Client: The target is a DUF7508 domain-containing protein from Candidatus Bathyarchaeota archaeon, and the binder is an antibody Fv.

Target sequence: MVLVIKTLKTYTKEIVGKETNNFGCYELLATTVNVHYIGEGKVRDQLLSHFNGGNAPCPGTKFYRVEYTGSKEKAVQKQNALLKAYEKKYGRLPKYNQKKHA

Starting design (HC is VH, LC is VL, each numbered sequentially along its chain): VH: QVQLVQSGAEVKKPGSSVKVSCRASGGTFRNYVISWVRQAPGQGLEWMGGIFPEVNDAHYAQKFQGRVTITADASTSTAYMELSSLRSEDTAVYYCARPLQSYTTLLPDDFGVLAYWGQGTLVTVSS VL: AIRMTQSPSSVSASVGDRVTITCRASQSIKKYLAWYQQKPGKAPKLLIYSASTLQSGVPSRFSGSGSGTDFTLTISSLQPEDFATYYCQQYFQLPLTFGPGTKVDIK

Computed backbone of the complex, before any changes:
Amino acid sequence: MVLVIKTLKTYTKEIVGKETNNFGCYELLATTVNVHYIGEGKVRDQLLSHFNGGNAPCPGTKFYRVEYTGSKEKAVQKQNALLKAYEKKYGRLPKYNQKKHA
Amino acid sequence: QVQLVQSGAEVKKPGSSVKVSCRASGGTFRNYVISWVRQAPGQGLEWMGGIFPEVNDAHYAQKFQGRVTITADASTSTAYMELSSLRSEDTAVYYCARPLQSYTTLLPDDFGVLAYWGQGTLVTVSS
Amino acid sequence: AIRMTQSPSSVSASVGDRVTITCRASQSIKKYLAWYQQKPGKAPKLLIYSASTLQSGVPSRFSGSGSGTDFTLTISSLQPEDFATYYCQQYFQLPLTFGPGTKVDIK
Repeated sequence: MVLVIKTLKTYTKEIVGKETNNFGCYELLATTVNVHYIGEGKVRDQLLSHFNGGNAPCPGTKFYRVEYTGSKEKAVQKQNALLKAYEKKYGRLPKYNQKKHA
Repeated sequence: QVQLVQSGAEVKKPGSSVKVSCRASGGTFRNYVISWVRQAPGQGLEWMGGIFPEVNDAHYAQKFQGRVTITADASTSTAYMELSSLRSEDTAVYYCARPLQSYTTLLPDDFGVLAYWGQGTLVTVSS
Repeated sequence: AIRMTQSPSSVSASVGDRVTITCRASQSIKKYLAWYQQKPGKAPKLLIYSASTLQSGVPSRFSGSGSGTDFTLTISSLQPEDFATYYCQQYFQLPLTFGPGTKVDIK
């Protein structure tokens, strides 16, 4: 039996550039134990957008991991499930998933 | 079947260093934190730190920061703990341990539950 | 770091007794608590995780309860092989921290 293993990776443009641009769900981590953003979309494009100077920077990101889902719909469902699980554990959303408030 | 096999007992003088090894078998080494826990004679358990082998990233308890170095060699499925500037208070059994859950699962809830333990390595620091 | 305390530090008990050990965390750890058994000269053995879930192969006389800051390990009918030291451990956040242990001795 072959299992798909989602590897924790160092967040650099070189390593991110090797990702495929298929739909998936991903986590950005400040440390190997501190998830600070949970995202979905075309994985390589989305990961590149979070570097400083990108469209949606997440400063302090050191690591990431990805689950490729095969569709946008499954990526969104996975993101929502992970955000719910995070909020259950910590009582808040990840640092960079928090909406701006008035 | 997961097994963690540690290097043998050591006798050290104050001021020296010790490096204990922990070889894992029966699972995917890269996907699990390897923690180091020590126990002085007649005392409780004390987490020293742990390593994420795939990215070679280690975390340390504040008490050991600056004296402990934890490393991993994924090609040999072996983690190492090196403790420097040894004192008599460092006399203890040193364990490696692995959690039940892989950290490669998105949001693993149980990665700090230490399900598998090495046999322990006695380090004696005496003059 | 999250401080863990245990009570009592030791207990003398007879075979067949009900033994209760408590563990307290300095802040909420929700249900991210494990219990370990350790016999002299041996590595700790995982008994319970998620506050109340028994690890595979652990006898049903062991049970755990609690959430937040207060947790209990219960041995419903103490057996000769249960004389050991018991540790709680939080895994809500790093650093991982253990309670000081509770020694269960023969009366």

Consultant: The structures and every effect on binding discussed here are calculated, not measured at the bench.

Client: The first round pairs two substitutions, HC Y103V in CDR-H3 and LC K30W in CDR-L1. What do the old residues touch, and what happens?

Consultant: No contacts can be assigned to either one, because the model does not place the starting antibody reliably on the target. With both substitutions in, the design ranks lower in the predictions, so the starting design remains the baseline. V103 and W30 have no trustworthy position either. Valine gives up tyrosine's ring and hydroxyl, and tryptophan replaces a positive charge with a large aromatic, but nothing here shows which change matters.

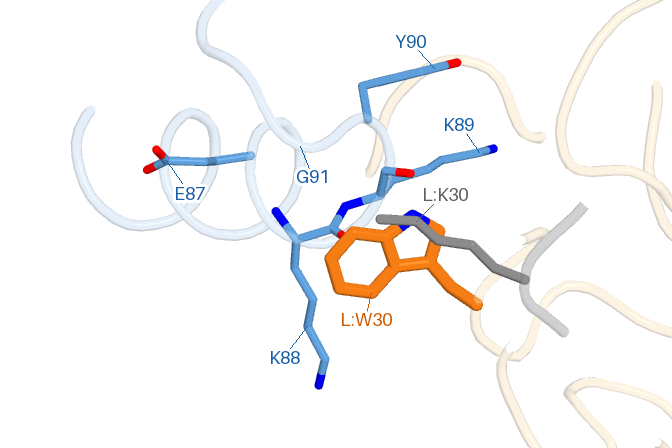
LC K30W in close-up, with the old side chain gray, the new one orange and target residues E87, K88, K89, Y90 and G91 blue. Each close-up shows one of several predicted models, with close polar atoms joined by dashes; the text goes by what most predictions agree on, which may be fewer bonds.

Client: The next round stays in CDR-H3, with HC L106R and HC F111E together. Do L106 and F111 have known partners?

Consultant: Not in the baseline, where their surroundings are unresolved. The pair is expected to be a weaker binder, and the baseline stands. The new residues are no better placed. Two greasy side chains become charged ones, and a plausible inference is that the loop loses hydrophobic surface it could use for binding.

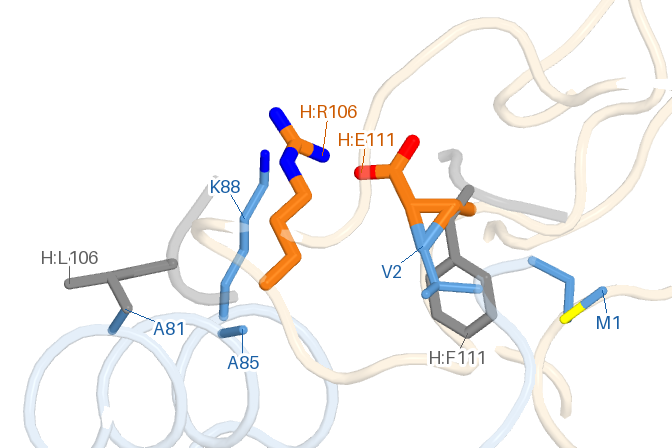
HC L106R and HC F111E, with the old binder laid onto the new model and target residues M1, V2, A81, A85 and K88 drawn.

Client: What about HC F111M in CDR-H3 with LC Y32R in CDR-L1?

Consultant: Again the old residues have no dependable contacts to report. The modelled interface deteriorates, and neither substitution is kept. M111 and R32 remain without a clear location. Both changes remove an aromatic ring, which may hurt, though the two effects can't be separated.

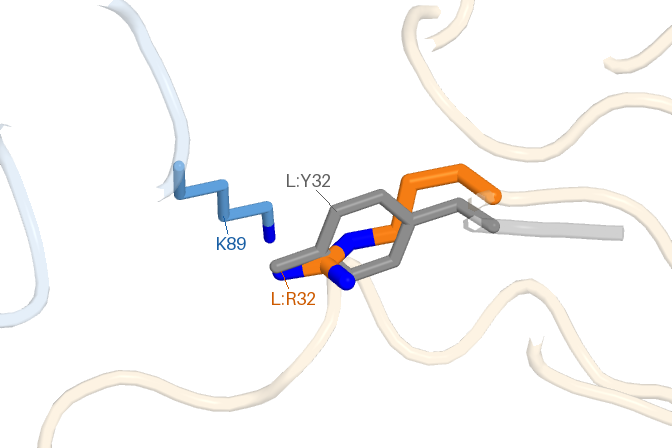
LC Y32R in close-up, with target residue K89 drawn.

Client: Now HC H59Y in CDR-H2, alongside HC Y103V, which has already appeared once with a different partner.

Consultant: H59 and Y103 both lack a settled position in the baseline. This combination ranks lower in the predictions too, so the baseline is unchanged. Y59 and V103 gain no reliable contacts. Y103V has now been in two weaker pairs, which makes it a suspect, but it has not been tested alone.

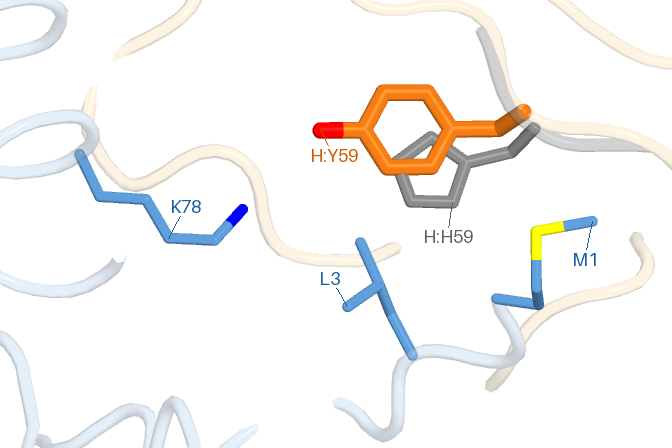
HC H59Y, with the old binder laid onto the new model and target residues M1, L3 and K78 drawn.

Client: HC L106Y and LC Y32S come next. One adds an aromatic ring and the other removes one.

Consultant: Neither starting residue has a contact I can vouch for. The pair is predicted to bind less well, and the baseline holds. The model still gives no firm location for Y106 or S32. Serine is much smaller than tyrosine and can't cover the same surface, but the contacts don't tell us whether that or the change at 106 is responsible.

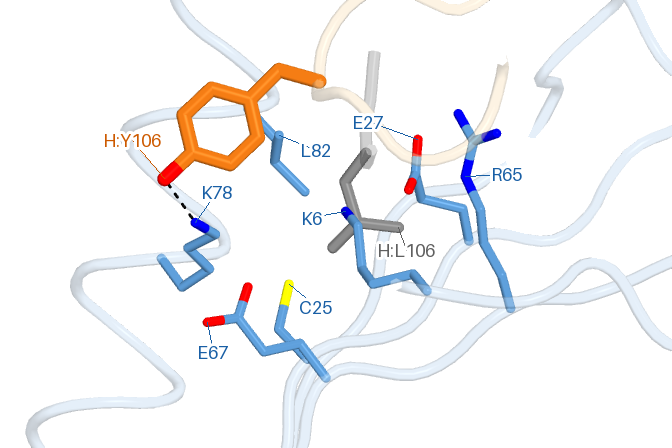
HC L106Y in close-up, with target residues K6, C25, E27, R65, E67, K78 and L82 drawn.

Client: The following round changes HC D57W in CDR-H2 and LC Y32D in CDR-L1.

Consultant: The old D57 and Y32 are as poorly located as the rest of the baseline. With W57 and D32 in place, the modelled interface deteriorates, and both are dropped. No dependable contacts form. One substitution removes an acid and the other adds one, so charge alone offers no simple explanation.

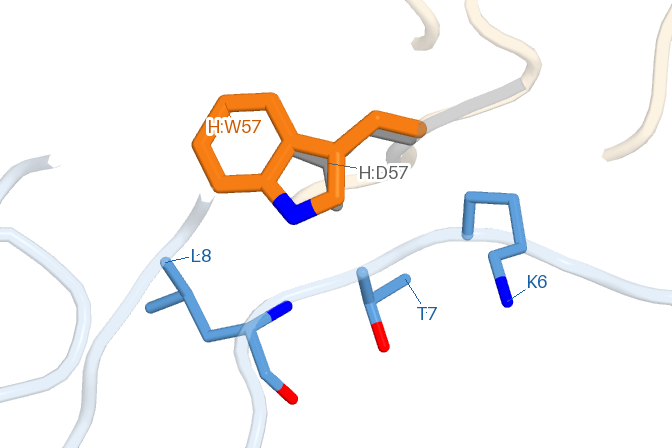
HC D57W, with the old binder laid onto the new model and target residues K6, T7 and L8 drawn.

Client: Back to CDR-H3, then, for HC L107F and HC D109Y together.

Consultant: L107 and D109 start with no assignable contacts. This time the modelled interface improves by a large margin, and the pair becomes the baseline. The antibody now has a defined site. F107 lies against A85, Y86, K89 and Y90, while its backbone hydrogen-bonds to E27. Y109 rests on R65. Two broad aromatic side chains probably supply surface that leucine and aspartate lack, though this round doesn't say how much each contributes.

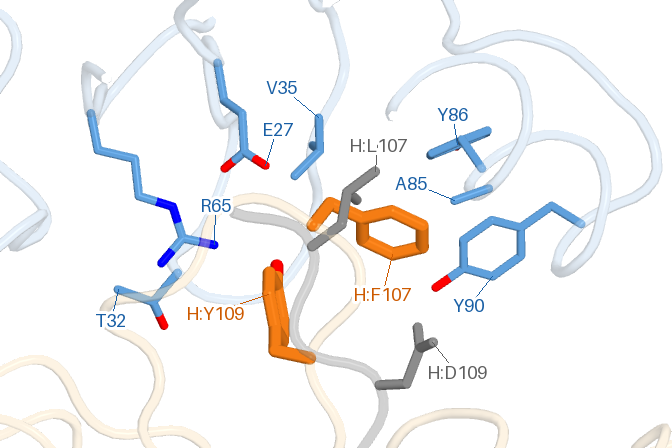
HC L107F and HC D109Y in close-up, with target residues E27, T32, V35, R65, A85, Y86 and Y90 drawn.

Client: With that baseline, what do the light-chain substitutions LC Y32W and LC Y91D do?

Consultant: In the baseline, Y32 in CDR-L1 sits against the target's K89, and Y91 in CDR-L3 only grazes the same lysine. The double substitution ranks far lower in the predictions and is not carried forward. Neither W32 nor D91 is placed with confidence. An acid near a lysine might look attractive on paper, yet here the contacts around K89 are lost. W32 may simply be too bulky, but the pairing leaves that open.

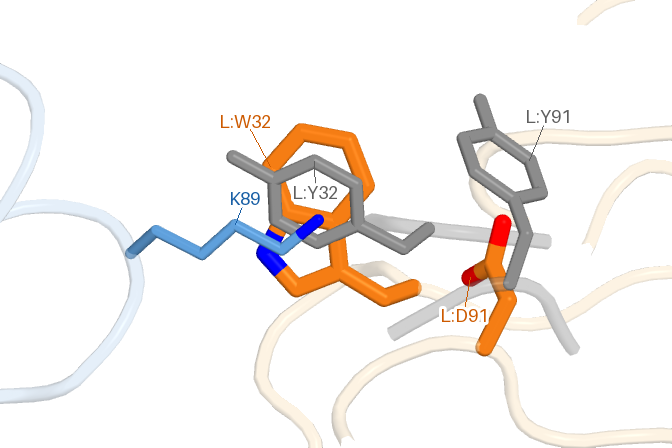
LC Y32W and LC Y91D in close-up, with target residue K89 drawn.

Client: Next is a single substitution, HC L106F. What does L106 do now that the loop has a site?

Consultant: L106 packs against E27, R65, E67 and L82. Replacing it with phenylalanine is expected to give a stronger binder, and F106 joins the baseline. The new ring keeps those four neighbors and adds K6, C25, Y26, V66 and K78. Y103 also picks up hydrogen bonds to R65 and to the backbone of T32, while a few contacts made by H59, P108 and Y109 disappear. The likely reason is size: the larger, flat side chain covers more of this pocket.

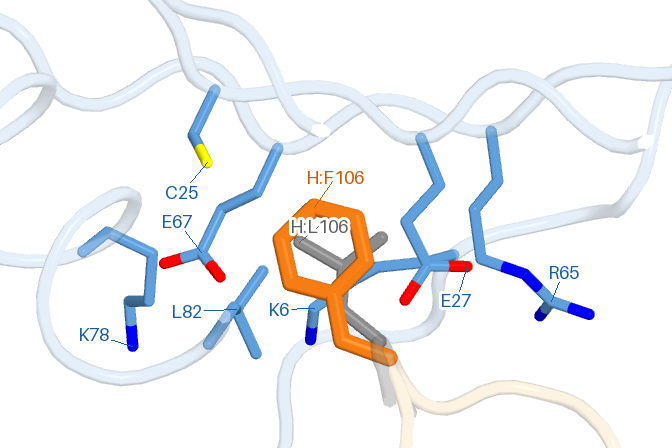
HC L106F in close-up, with target residues K6, C25, E27, R65, E67, K78 and L82 drawn.

Client: Then the same position is tested again, with HC F106I on its own.

Consultant: F106 has the broad set of neighbors just described, from K6 through to L82. With isoleucine, the design ranks far lower in the predictions, and F106 stays in the baseline. I106 makes only slight contact with E27, V35 and R65. F107's backbone bond to E27 and Y103's hydrogen bonds also vanish, although LC K30 gains contact with K89. Isoleucine is hydrophobic but smaller and not aromatic, so it probably can't fill the space that phenylalanine does.

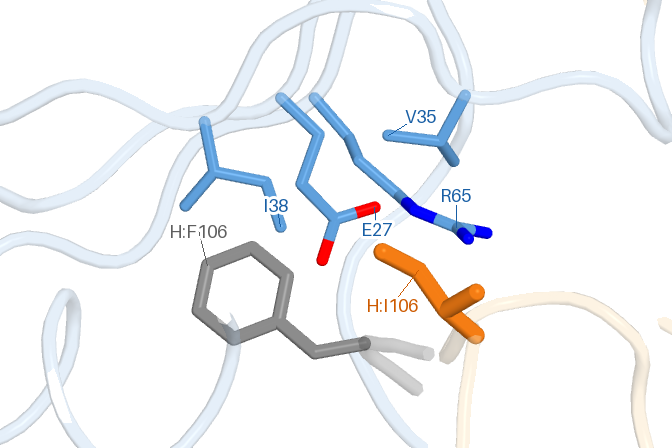
HC F106I, with the old binder laid onto the new model and target residues E27, V35, I38 and R65 drawn.

Client: The next round combines HC D57E in CDR-H2 with HC F111Y in CDR-H3.

Consultant: D57 hydrogen-bonds to T32 and packs on T32 and F63, while F111 packs on V33. The modelled interface improves, and both substitutions enter the baseline. The contacts don't explain why. E57 keeps its packing but loses the hydrogen bond, Y111 still lies on V33, and Y103 loses its contacts with T32 and R65. The gain belongs to the pair, with no way to divide it.

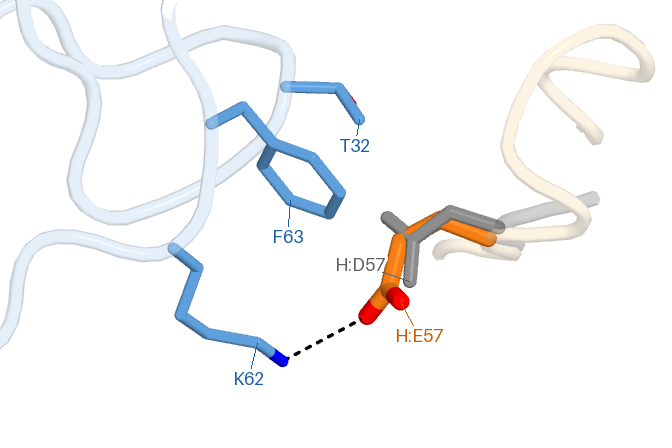
HC D57E in close-up, with target residues T32, K62 and F63 drawn.

Client: What if both neighboring phenylalanines go back to leucine, as HC F106L and HC F107L?

Consultant: F106 fills the pocket lined by E27, R65 and L82, and F107 covers A85, Y86, K89 and Y90. Without the two rings, the design is predicted to be a far weaker binder, and the baseline keeps both. Neither leucine has a dependable position on the target. Losing so much aromatic surface at once is the probable cause, with the share of each residue unresolved.

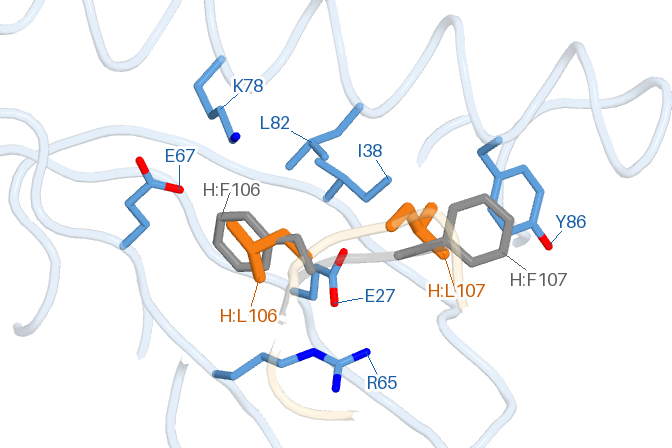
HC F106L and HC F107L in close-up, with target residues E27, I38, R65, E67, K78, L82 and Y86 drawn.

Client: HC T104L is next, alone and still in CDR-H3.

Consultant: T104 packs on I5 and pairs with K6 backbone to backbone. The substitution makes next to no difference to the predicted binding, so the baseline keeps threonine. L104 retains both contacts and adds L8. E57 gains contacts with T31 and T32, whereas E54 loses T7 and F106 loses C25. These gains and losses may roughly cancel.

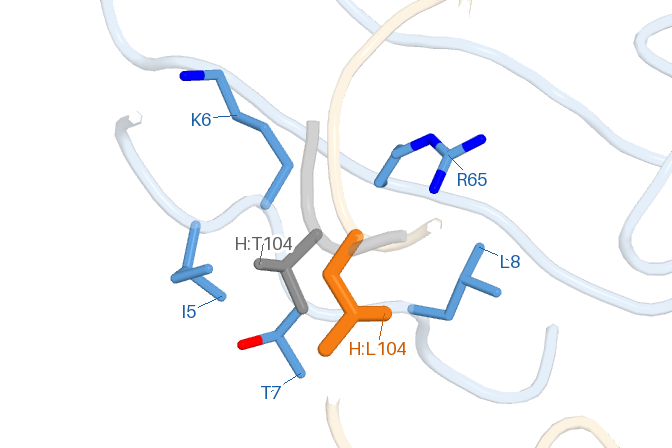
HC T104L in close-up, with target residues I5, K6, T7, L8 and R65 drawn.

Client: Now HC Y111W and its neighbor HC G112F, together.

Consultant: Y111 packs on V33, and G112 has no lasting contact with the target. The pair ranks higher in the predictions and becomes the baseline. W111 keeps V33 and reaches R65, while F112 also packs on V33. More aromatic surface around that valine is the likely benefit, though the two substitutions are not tested separately.

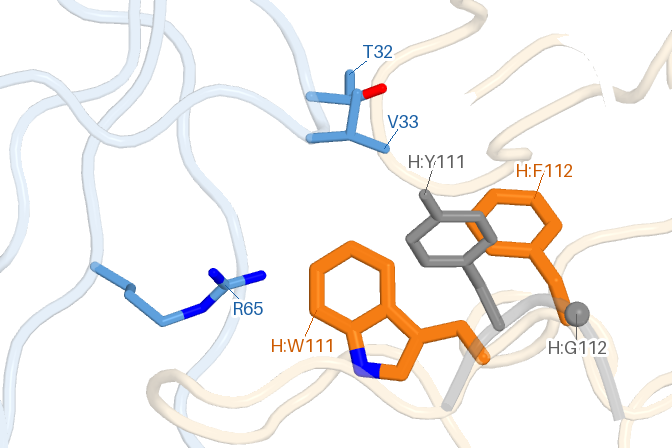
HC Y111W and HC G112F in close-up, with target residues T32, V33 and R65 drawn.

Client: How does HC E54N in CDR-H2 do when combined with HC T104L?

Consultant: E54 packs on T7, and T104 still has I5 and its backbone pairing with K6. The modelled interface deteriorates, so neither substitution is kept. N54's side chain hydrogen-bonds to the backbone of L8, and L104 packs on I5 and T7, but Y109 loses its hydrogen bond to R65. Since T104L alone was nearly neutral on the previous baseline, suspicion falls on E54N. Removing a negative charge facing a lysine-rich target may cost more than the new bond returns.

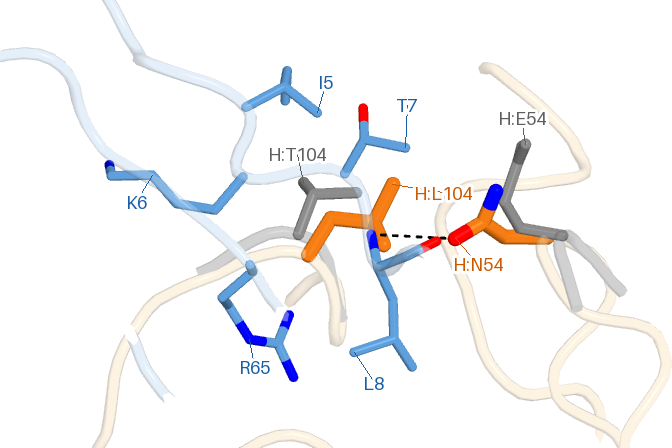
HC T104L and HC E54N in close-up, with target residues I5, K6, T7, L8 and R65 drawn.

Client: And HC E54N again, this time with HC P99D in CDR-H3?

Consultant: E54 has the same contact with T7, and P99 has no steady contact with the target. This pair is also expected to be a weaker binder, and the baseline stands. N54 again bonds to the backbone of L8, D99 touches nothing steadily, and Y109 loses its packing on L29 and V33. The repeat strengthens the case against E54N without proving it, because P99D could contribute indirectly.

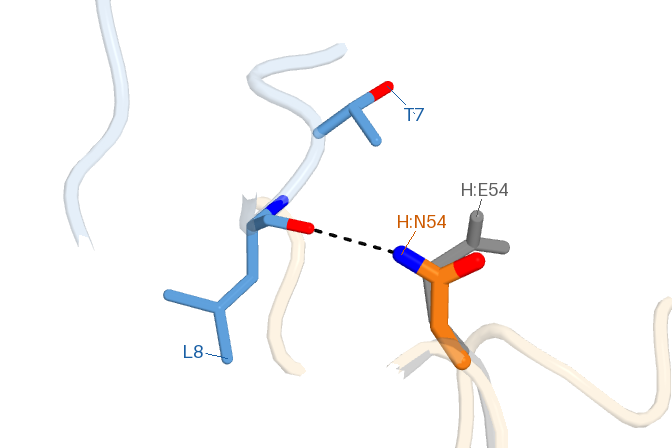
HC E54N in close-up, with target residues T7 and L8 drawn.

Client: Which design comes out best overall?

Consultant: It is the baseline from the HC Y111W and G112F round. Compared with the start, it carries HC D57E, L106F, L107F, D109Y, F111W and G112F. It ranks far higher than the start in the predictions, and its modelled interface is confident. Whether it binds in reality is unknown.

Best design: VH: QVQLVQSGAEVKKPGSSVKVSCRASGGTFRNYVISWVRQAPGQGLEWMGGIFPEVNEAHYAQKFQGRVTITADASTSTAYMELSSLRSEDTAVYYCARPLQSYTTFFPYDWFVLAYWGQGTLVTVSS VL: AIRMTQSPSSVSASVGDRVTITCRASQSIKKYLAWYQQKPGKAPKLLIYSASTLQSGVPSRFSGSGSGTDFTLTISSLQPEDFATYYCQQYFQLPLTFGPGTKVDIK

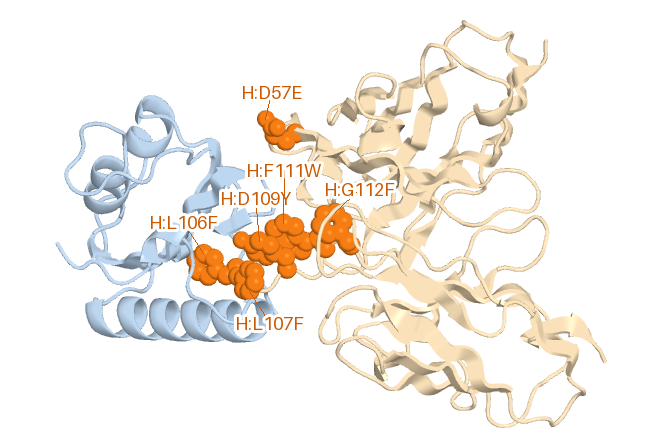
The whole final complex, with the target pale blue, the binder pale orange and the side chains that differ from the start shown as orange spheres.

Client: So what does this target want from a binder?

Consultant: Above all, the predictions favor an aromatic CDR-H3. HC 106 is the clearest case: phenylalanine beats leucine and isoleucine in single substitutions, filling the pocket around E27, R65, E67 and L82. Arginine and tyrosine there appear only in weaker pairs, tested before the antibody has a defined site. Phenylalanine at HC 107 suits the A85, Y86, K89 and Y90 surface, and tyrosine at HC 109 reaches E27, R65 and nearby hydrophobic residues, but their individual effects remain unseparated. Around V33, tryptophan at HC 111 and phenylalanine at HC 112 are favored as a pair.

In CDR-H2, the predictions favor keeping glutamate at HC 54, beside T7, and an acid at HC 57, beside T32 and F63. The evidence at both positions comes from paired substitutions. HC 104 is more forgiving, since threonine and leucine perform about equally while the backbone pairing with K6 persists.

On the light chain, Y32 against K89 is the safer choice: arginine, serine, aspartate and tryptophan all appear in weaker designs, though never alone. What to avoid, then, is shrinking the aromatics at HC 106 and 107, or trading away E54 for a single new hydrogen bond.